The surface that the binder covered on the small subunit of molybdopterin converting factor from Halobacteria consisted mainly of a helix and neighbouring loops, with many acidic side chains and a few hydrophobic ones. The binder was a nanobody (VHH) of 115 residues. All structures and substitution effects were obtained by computation, and none by experiment.

Target sequence: MQLECVFFGPFREAVGRKTVPHETDAATIGELLLELEADYPSLAGELVAGDGAELAGDTVVTIDRRHVTQLDGLETRLTDDIVVRLVPSVYGG

Starting nanobody: QLQLVESGGGLVQAGGSMRLSCAASRNILDYRMGWHRQAPGKQRELVAKIFWRAADYADSVKGRFTISRDNTKNTVYLQMNSLKVEDTAVYYCAARDFRRRETYWGQGTQVTVSS

Backbone model:
Amino acid sequence: MQLECVFFGPFREAVGRKTVPHETDAATIGELLLELEADYPSLAGELVAGDGAELAGDTVVTIDRRHVTQLDGLETRLTDDIVVRLVPSVYGG
Amino acid sequence: QLQLVESGGGLVQAGGSMRLSCAASRNILDYRMGWHRQAPGKQRELVAKIFWRAADYADSVKGRFTISRDNTKNTVYLQMNSLKVEDTAVYYCAARDFRRRETYWGQGTQVTVSS
């Protein structure tokens, strides 16, 4: 599966670039976020809460401009060629 | 590191039912768990996978098989109903660790469906 990750604010600084094409076998948002924390150690603990069950703090994640909290949260399904935007609390509050 | 042990396989008549179990050696909360199978002379194929409550199935088993998990027992199940001879295979439990980009496999359990 091929998709695009877009990082904002402190996340963009932590990753070192705004837009990252990403190839993955993740099927849900939760799986993707765990993988991104591994790919970018500077994001560790910033995307997914410690038990893996929910988003960390006030982090906002969107798929094609829809908030995952308005979908199935971390269980929201991924599809090929989507755009995932990751917005830290300082922007999405 | 993570150990997976399958159980519940054996011989069953076509049309029958069987439940496979996969016991994990540690907490599996944030793993994608799955069942794969390999029939003689064929490639290993995904049968079912589950992350939390999000379950997916191969088209060949939809409506007949159900994957579930009991996180308090670190155990994943595959309920197989309406079994067909074509379901005969070695069934493997898998755990995908996205934090480490690793996949752990069990040793497999034989399921034989007789006509």
């Amino acid at each position: 599966m091929q998709l695009e990750c877009v990082f904002f604010g402190p996340f963009r600084e932590a990753v070192g670039r705004k837009t990252v094409p990403h190839e993955t076998d993740a099927a849900t948002i939760g799986e993707l976020l765990l993988e991104l924390e591994a790919d970018y150690p500077s994001l560790a603990g910033e995307l997914v809460a410690g038990d893996g069950a929910e988003l960390a703090g006030d982090t906002v994640v969107t798929i094609d401009r829809r908030h995952v909290t308005q979908l199935d949260g971390l269980e929201t399904r991924l599809t090929d060629d989507i755009v995932v935007r990751l917005v830290p609390s300082v922007y999405g509050g | 590191q993570l150990q997976l042990v399958e159980s519940g396989g054996g011989l069953v008549q076509a049309g029958g039912s069987m439940r496979l179990s996969c016991a994990a050696s540690r907490n599996i909360l944030d793993y994608r768990m799955g069942w794969h199978r390999q029939a003689p002379g064929k490639q290993r194929e995904l049968v079912a996978k589950i992350f939390w409550r999000a379950a997916d199935y191969a088209d060949s088993v939809k409506g007949r098989f159900t994957i579930s998990r009991d996180n308090t027992k670190n155990t994943v199940y595959l309920q197989m109903n309406s079994l067909k001879v074509e379901d005969t295979a070695v069934y493997y439990c898998a755990a995908r660790d996205f934090r480490r980009r690793e996949t752990y496999w069990g040793q497999g359990t034989q399921v034989t469906v007789s006509s």

Residues were numbered sequentially along each chain, without an antibody numbering scheme. In the starting model, R32 of the binder's CDR1 met target D25 and E31. CDR2 extended from the target helix to the loop carrying E75 and R77, while CDR3 lay along the helix and reached D25. Each design was made from, and compared with, the best one so far, called the template.

## Design 1: R99S

R99S was predicted to be strongly destabilizing for binding. In the template, this CDR3 arginine rested against target L34 and formed a salt bridge with E37. Serine is too short to do the same, but the design could not be placed reliably on the target, so it remained unclear whether those contacts explained the loss.

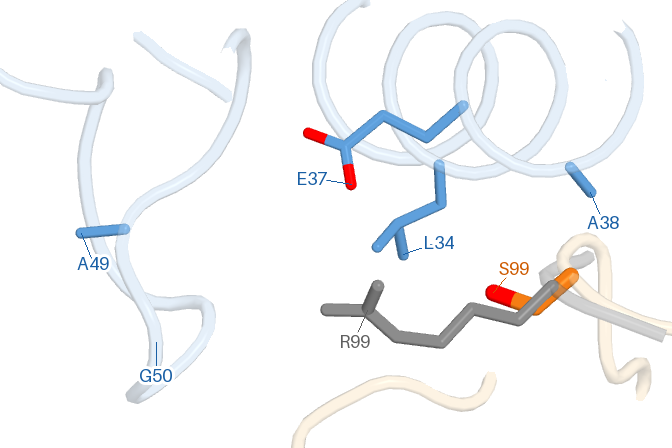
R99S, with the old side chain in gray, the new one in orange and target residues, including L34, E37 and A38, in blue. Throughout, dashed lines are the polar contacts of just the one model drawn; the discussion ignores those that don't recur across predictions.

## Design 2: R101E

Once R101E was introduced, binding was expected to fall far below that of the template. R101, in CDR3, had formed salt bridges with target E35 and D39. No dependable model of the new complex emerged, plausibly because glutamate turned attraction to these carboxylates into repulsion.

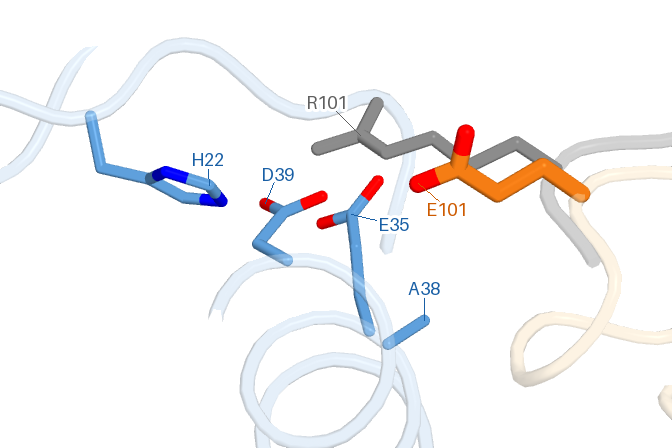
R101E beside target H22, E35, A38 and D39.

## Design 3: F98Y

Against the target, the F98Y design was predicted to perform worse than the template. The CDR3 phenylalanine had lain against target D25, A26, E31 and E35. Tyrosine keeps the ring, so its added hydroxyl may have been hard to accommodate, although the modelled complex was too uncertain to show how.

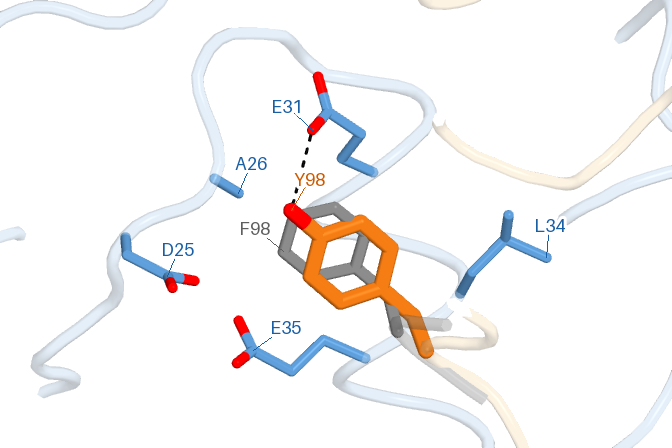
F98Y among target D25, A26, E31, L34 and E35.

## Design 4: R32I

The computed verdict on R32I was a large destabilization of binding. R32 had made a hydrogen bond to the backbone of target D25 and salt bridges with D25 and E31, while also leaning on E31. Isoleucine offers neither charge nor a side-chain hydrogen bond donor, which probably explained why no convincing bound arrangement was found.

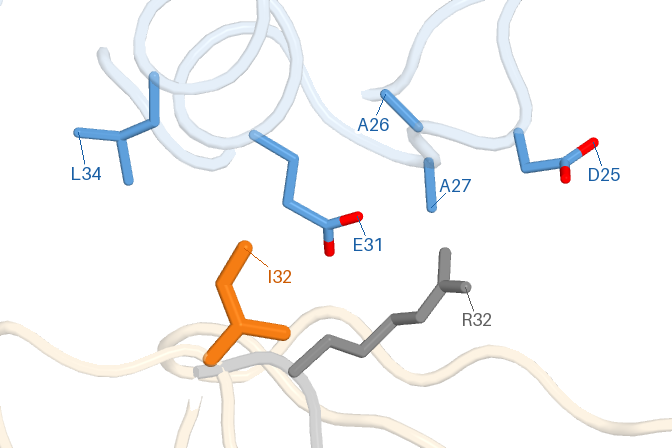
R32I near target D25, A26, A27 and E31.

## Design 5: F98E

With F98E, binding was expected to decrease sharply relative to the template. The substitution exchanged a broad ring for a carboxylate at a position bordered by target D25, E31 and E35. The binder's placement became uncertain, and lost packing and charge repulsion were both likely contributors.

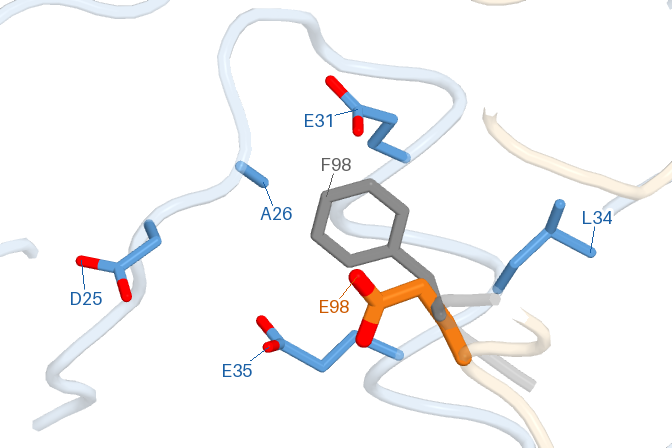
F98E with target D25, A26, E31, L34 and E35.

## Design 6: D30T and R53H

The design combining D30T and R53H outperformed the template in the prediction, and both substitutions were carried forward. In CDR1, D30 had only grazed target L34, and threonine also brushed D51 and G52. In CDR2, histidine retained the arginine's packing and backbone hydrogen bond with target E75, but replaced the salt bridge with a hydrogen bond.

Elsewhere, binder A54 gained a backbone hydrogen bond to target E75, F98 traded contact with target D25 for L34, and R101 left target E35 and settled against A38. Removing a negative charge near an acidic surface may have helped, but neither substitution was tested alone.

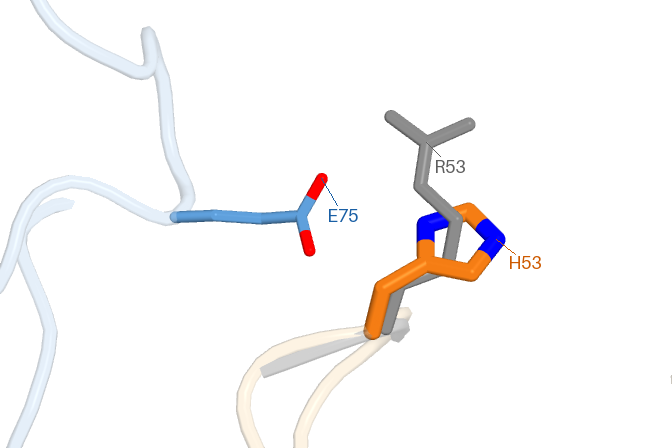
R53H beside target E75.

## Design 7: T30S and F98K

Together, T30S and F98K were computed to be highly destabilizing for binding. Binder T30 had made only glancing contacts, whereas F98 had lain against target A26, E31, L34 and E35. The new complex could not be modelled with confidence. Earlier results at position 98 made loss of the ring the likelier cause, without excluding an effect of the serine.

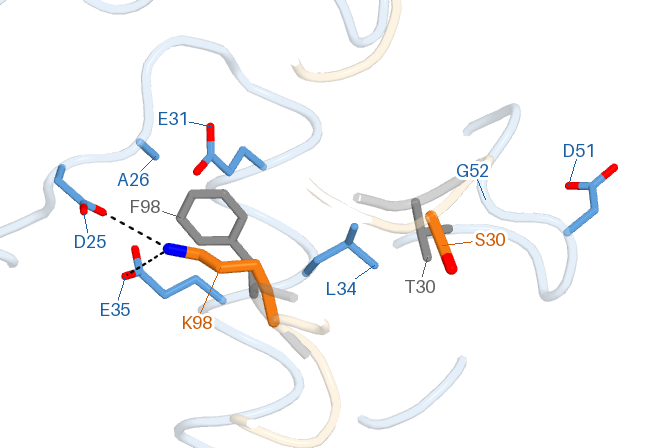
F98K and T30S with target residues including A26, E31, L34, E35, D51 and G52.

## Design 8: W52L

Once W52L was made, binding was expected to increase greatly, and this design became the template. The CDR2 tryptophan had hydrogen-bonded to the backbone of target G52 and contacted A53 and E75. Leucine instead nestled against L74 and E75, while binder A54 lost its backbone hydrogen bond to target E75. The smaller aliphatic side chain apparently fitted beside L74 well enough to outweigh the lost hydrogen bonds.

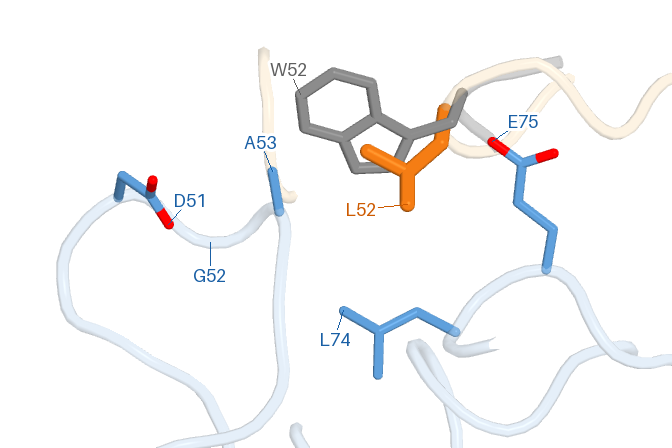
W52L among target G52, A53, L74 and E75.

## Design 9: L29I and A54L

Against the target, the design with L29I and A54L was predicted to do better than the template, which it replaced. Binder residue 29 remained peripheral, skimming target D51 and now A53 too. A54 had touched target E75; leucine lay against both E75 and R77 and restored the backbone hydrogen bond to E75. Binder F51 also reached target T28, while A55 lost its backbone hydrogen bond to R77. Broader packing by L54 was a plausible explanation, though the gain belonged to the pair.

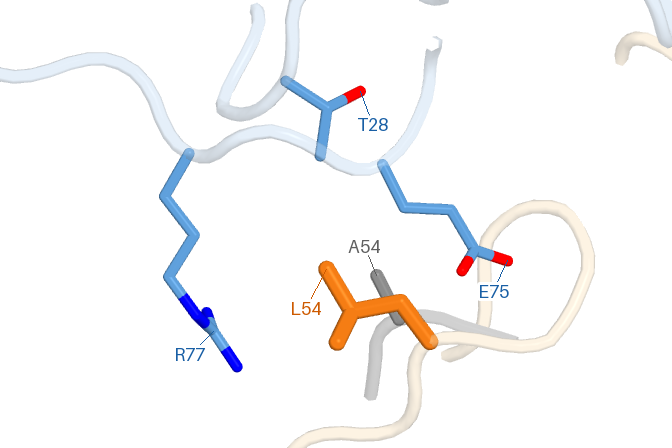
A54L with target T28, E75 and R77.

## Design 10: R32H and R99V

For R32H with R99V, the predicted verdict was severe destabilization of binding. R32 had engaged the target's D25 backbone and E31 carboxylate, and R99 had met L34 and E37. No trustworthy complex was obtained. Shorter, largely uncharged side chains presumably suited the acidic surface less well, and the result echoed R32I, but the two effects could not be separated.

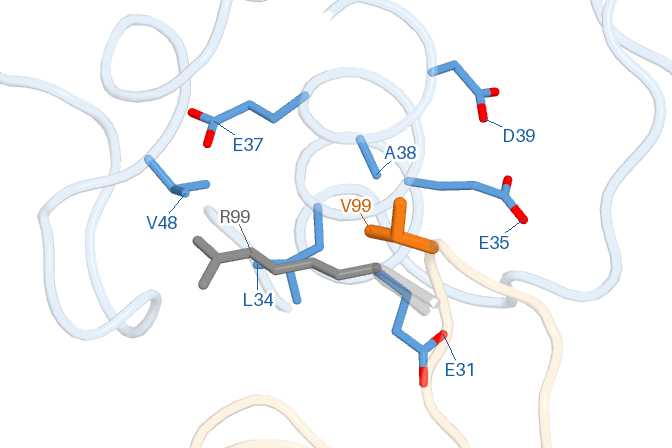
R99V laid onto the template's pose, near target L34, E37, A38 and V48.

## Design 11: R101D

With R101D, binding was expected to drop far below the template's level. Here R101 had formed a salt bridge with target D39, and the aspartate design found no well-defined position. Its agreement with R101E suggested that negative charge was poorly tolerated opposite this end of the helix, at either side-chain length.

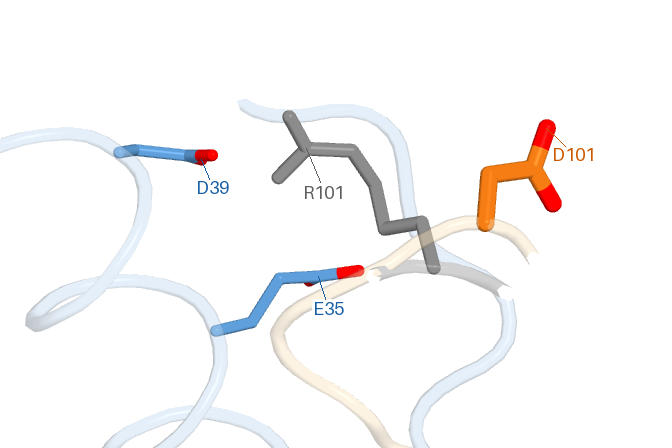
R101D superimposed on the template's pose, beside target E35 and D39.

## Design 12: F51N

The F51N design performed far worse than the template in the calculations. The CDR2 phenylalanine had covered target T28, G30, E31 and L34, whereas asparagine scarcely reached T28, E31 and E75. Binder L52 also lost contact with target L74. New packing of R32 against target E31 and a hydrogen bond from H53 to target E75 did not compensate, which suggested that the start of the helix called for a large, flat side chain.

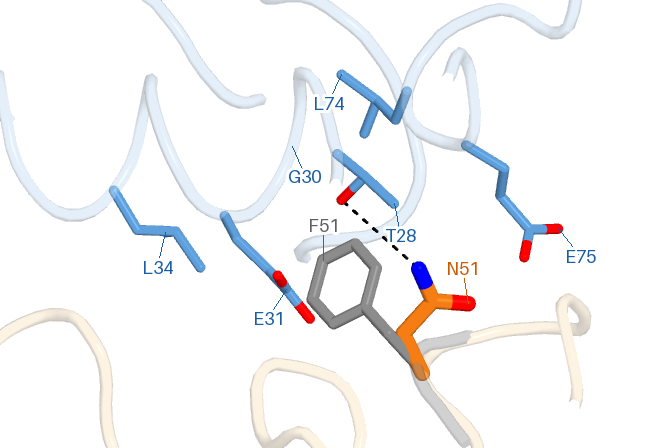
F51N among target T28, G30, E31, L34, L74 and E75.

## Design 13: K49M and L52K

K49M and L52K were jointly predicted to be very destabilizing for binding. K49 had lightly touched target A27, and methionine made no consistent contact. Lysine at position 52 kept the leucine's target neighbours, A53, L74 and E75, while binder F51 lost target L34. These modest changes did not explain so large an effect. Partly burying a charge beside L74 was one possible cost, and removing the charge of K49 another.

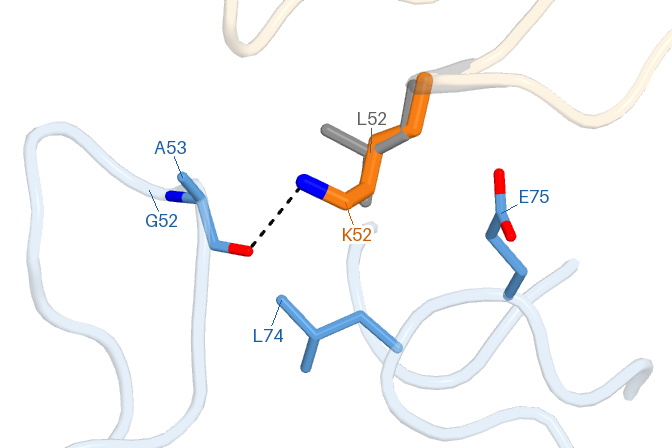
L52K beside target G52, A53, L74 and E75.

## Design 14: H53Q and R99G

Once H53Q and R99G were combined, binding was expected to stay about level with the template, which was retained. Glutamine preserved the backbone hydrogen bond to target E75, an interaction that needs no particular side chain. Glycine gave up the arginine's salt bridge with target E37 and only skirted L34 and A38. That bridge therefore appeared dispensable in this setting. The contacts did not explain the contrast with R99S, although the template differed and glycine permits unusual loop conformations.

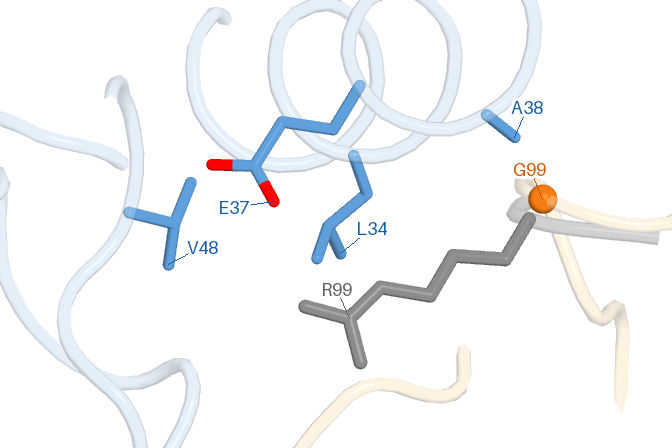
R99G near target L34, E37, A38 and V48.

## Design 15: F51Y

Against the target, the F51Y design was predicted to perform better than the template, and the substitution was kept. Tyrosine maintained the packing against target T28, G30 and E31, though not L34. Read alongside F51N, this supported a role for the aromatic ring. The hydroxyl may have suited the polar surroundings, but no new hydrogen bond appeared to account for the gain.

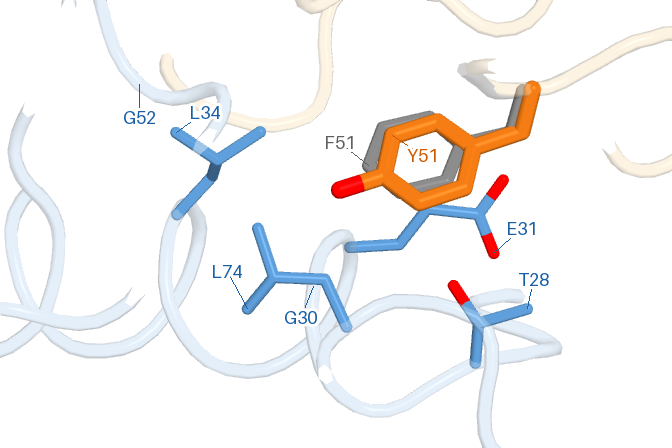
F51Y with target T28, G30, E31, L34, G52 and L74.

## Design 16: D56Y and F98R

The computed effect of D56Y with F98R was a large destabilization of binding. D56, in CDR2, had formed a salt bridge with target R77, and F98 had rested on target D25, A26, E31 and E35. The design had no reliable bound geometry. Either loss could have mattered, although the result agreed with every other replacement of F98.

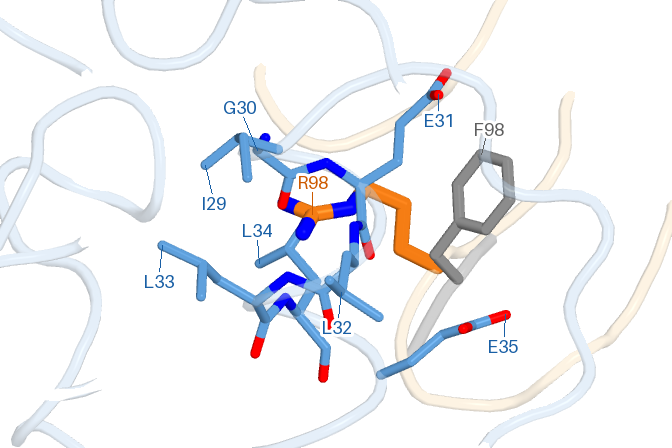
F98R placed on the template's pose, alongside target G30, E31, L34 and E35.

## Design 17: R32Y and Y51H

With R32Y and Y51H, binding was expected to decrease steeply relative to the template. R32 had bonded to the target's D25 backbone and paired with E31, while Y51 had covered T28, G30 and E31. The new contacts could not be assigned with confidence. Losing a positive charge and shrinking a ring, both beside target E31, may each have contributed.

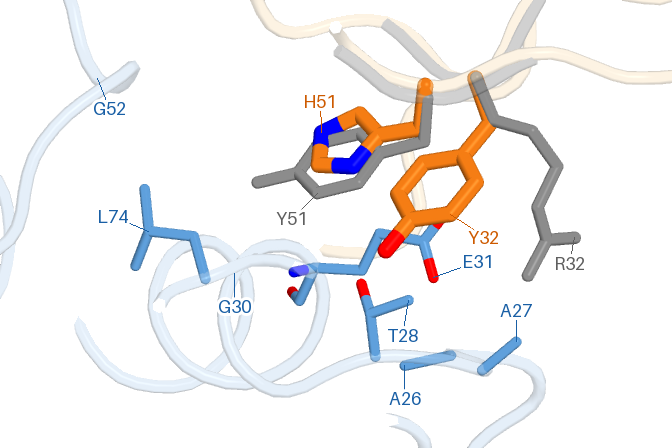
R32Y and Y51H overlaid on the template's pose, near target A26, T28, G30 and E31.

## The final design and the target's preferences

Design 15 was the best overall. It carried L29I, D30T, F51Y, W52L, R53H and A54L, had a confidently modelled interface, and was predicted to bind far better than the starting nanobody.

Final sequence: QLQLVESGGGLVQAGGSMRLSCAASRNIITYRMGWHRQAPGKQRELVAKIYLHLADYADSVKGRFTISRDNTKNTVYLQMNSLKVEDTAVYYCAARDFRRRETYWGQGTQVTVSS

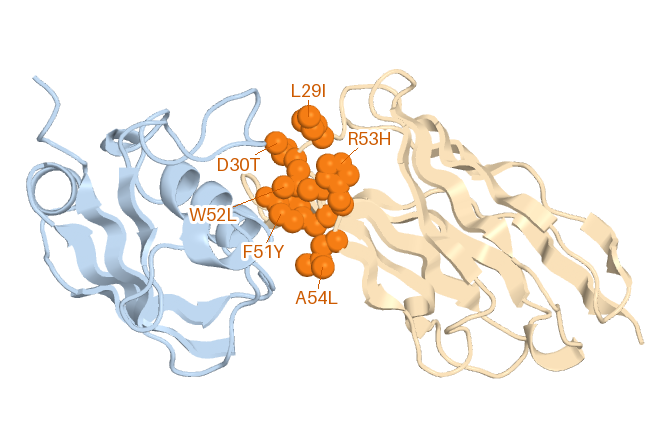
The whole final complex, with the target in pale blue, the binder in pale orange and side chains that differ from the start as orange spheres.

The predictions favored a binder that set arginines against the target's acidic residues: R32 at D25 and E31, and R101 at E35 and D39. Binder R96 paired with target D25 and binder D56 with target R77, though the first was never varied and the second never alone. The evidence for R99 was mixed, and in the final model it only rested against target L34.

Shape appeared to matter as well as charge. Along the helix, the predictions favored phenylalanine at binder position 98 and tyrosine, ahead of phenylalanine, at 51, so the same added hydroxyl had opposite effects at the two sites. Against the target loop containing L74, E75 and R77, they favored leucine over tryptophan at 52. Binder H53 and L54 hydrogen-bonded to that loop through the backbone, with L54 adding packing, but like I29 and T30 they were supported only as members of pairs.

The changes to avoid, according to these predictions, were an acidic residue at binder position 101, a small polar residue at 51, and replacement of R32 or F98. Designs that put a positive charge at the packing positions 52 or 98 also fared poorly, although each carried a second substitution.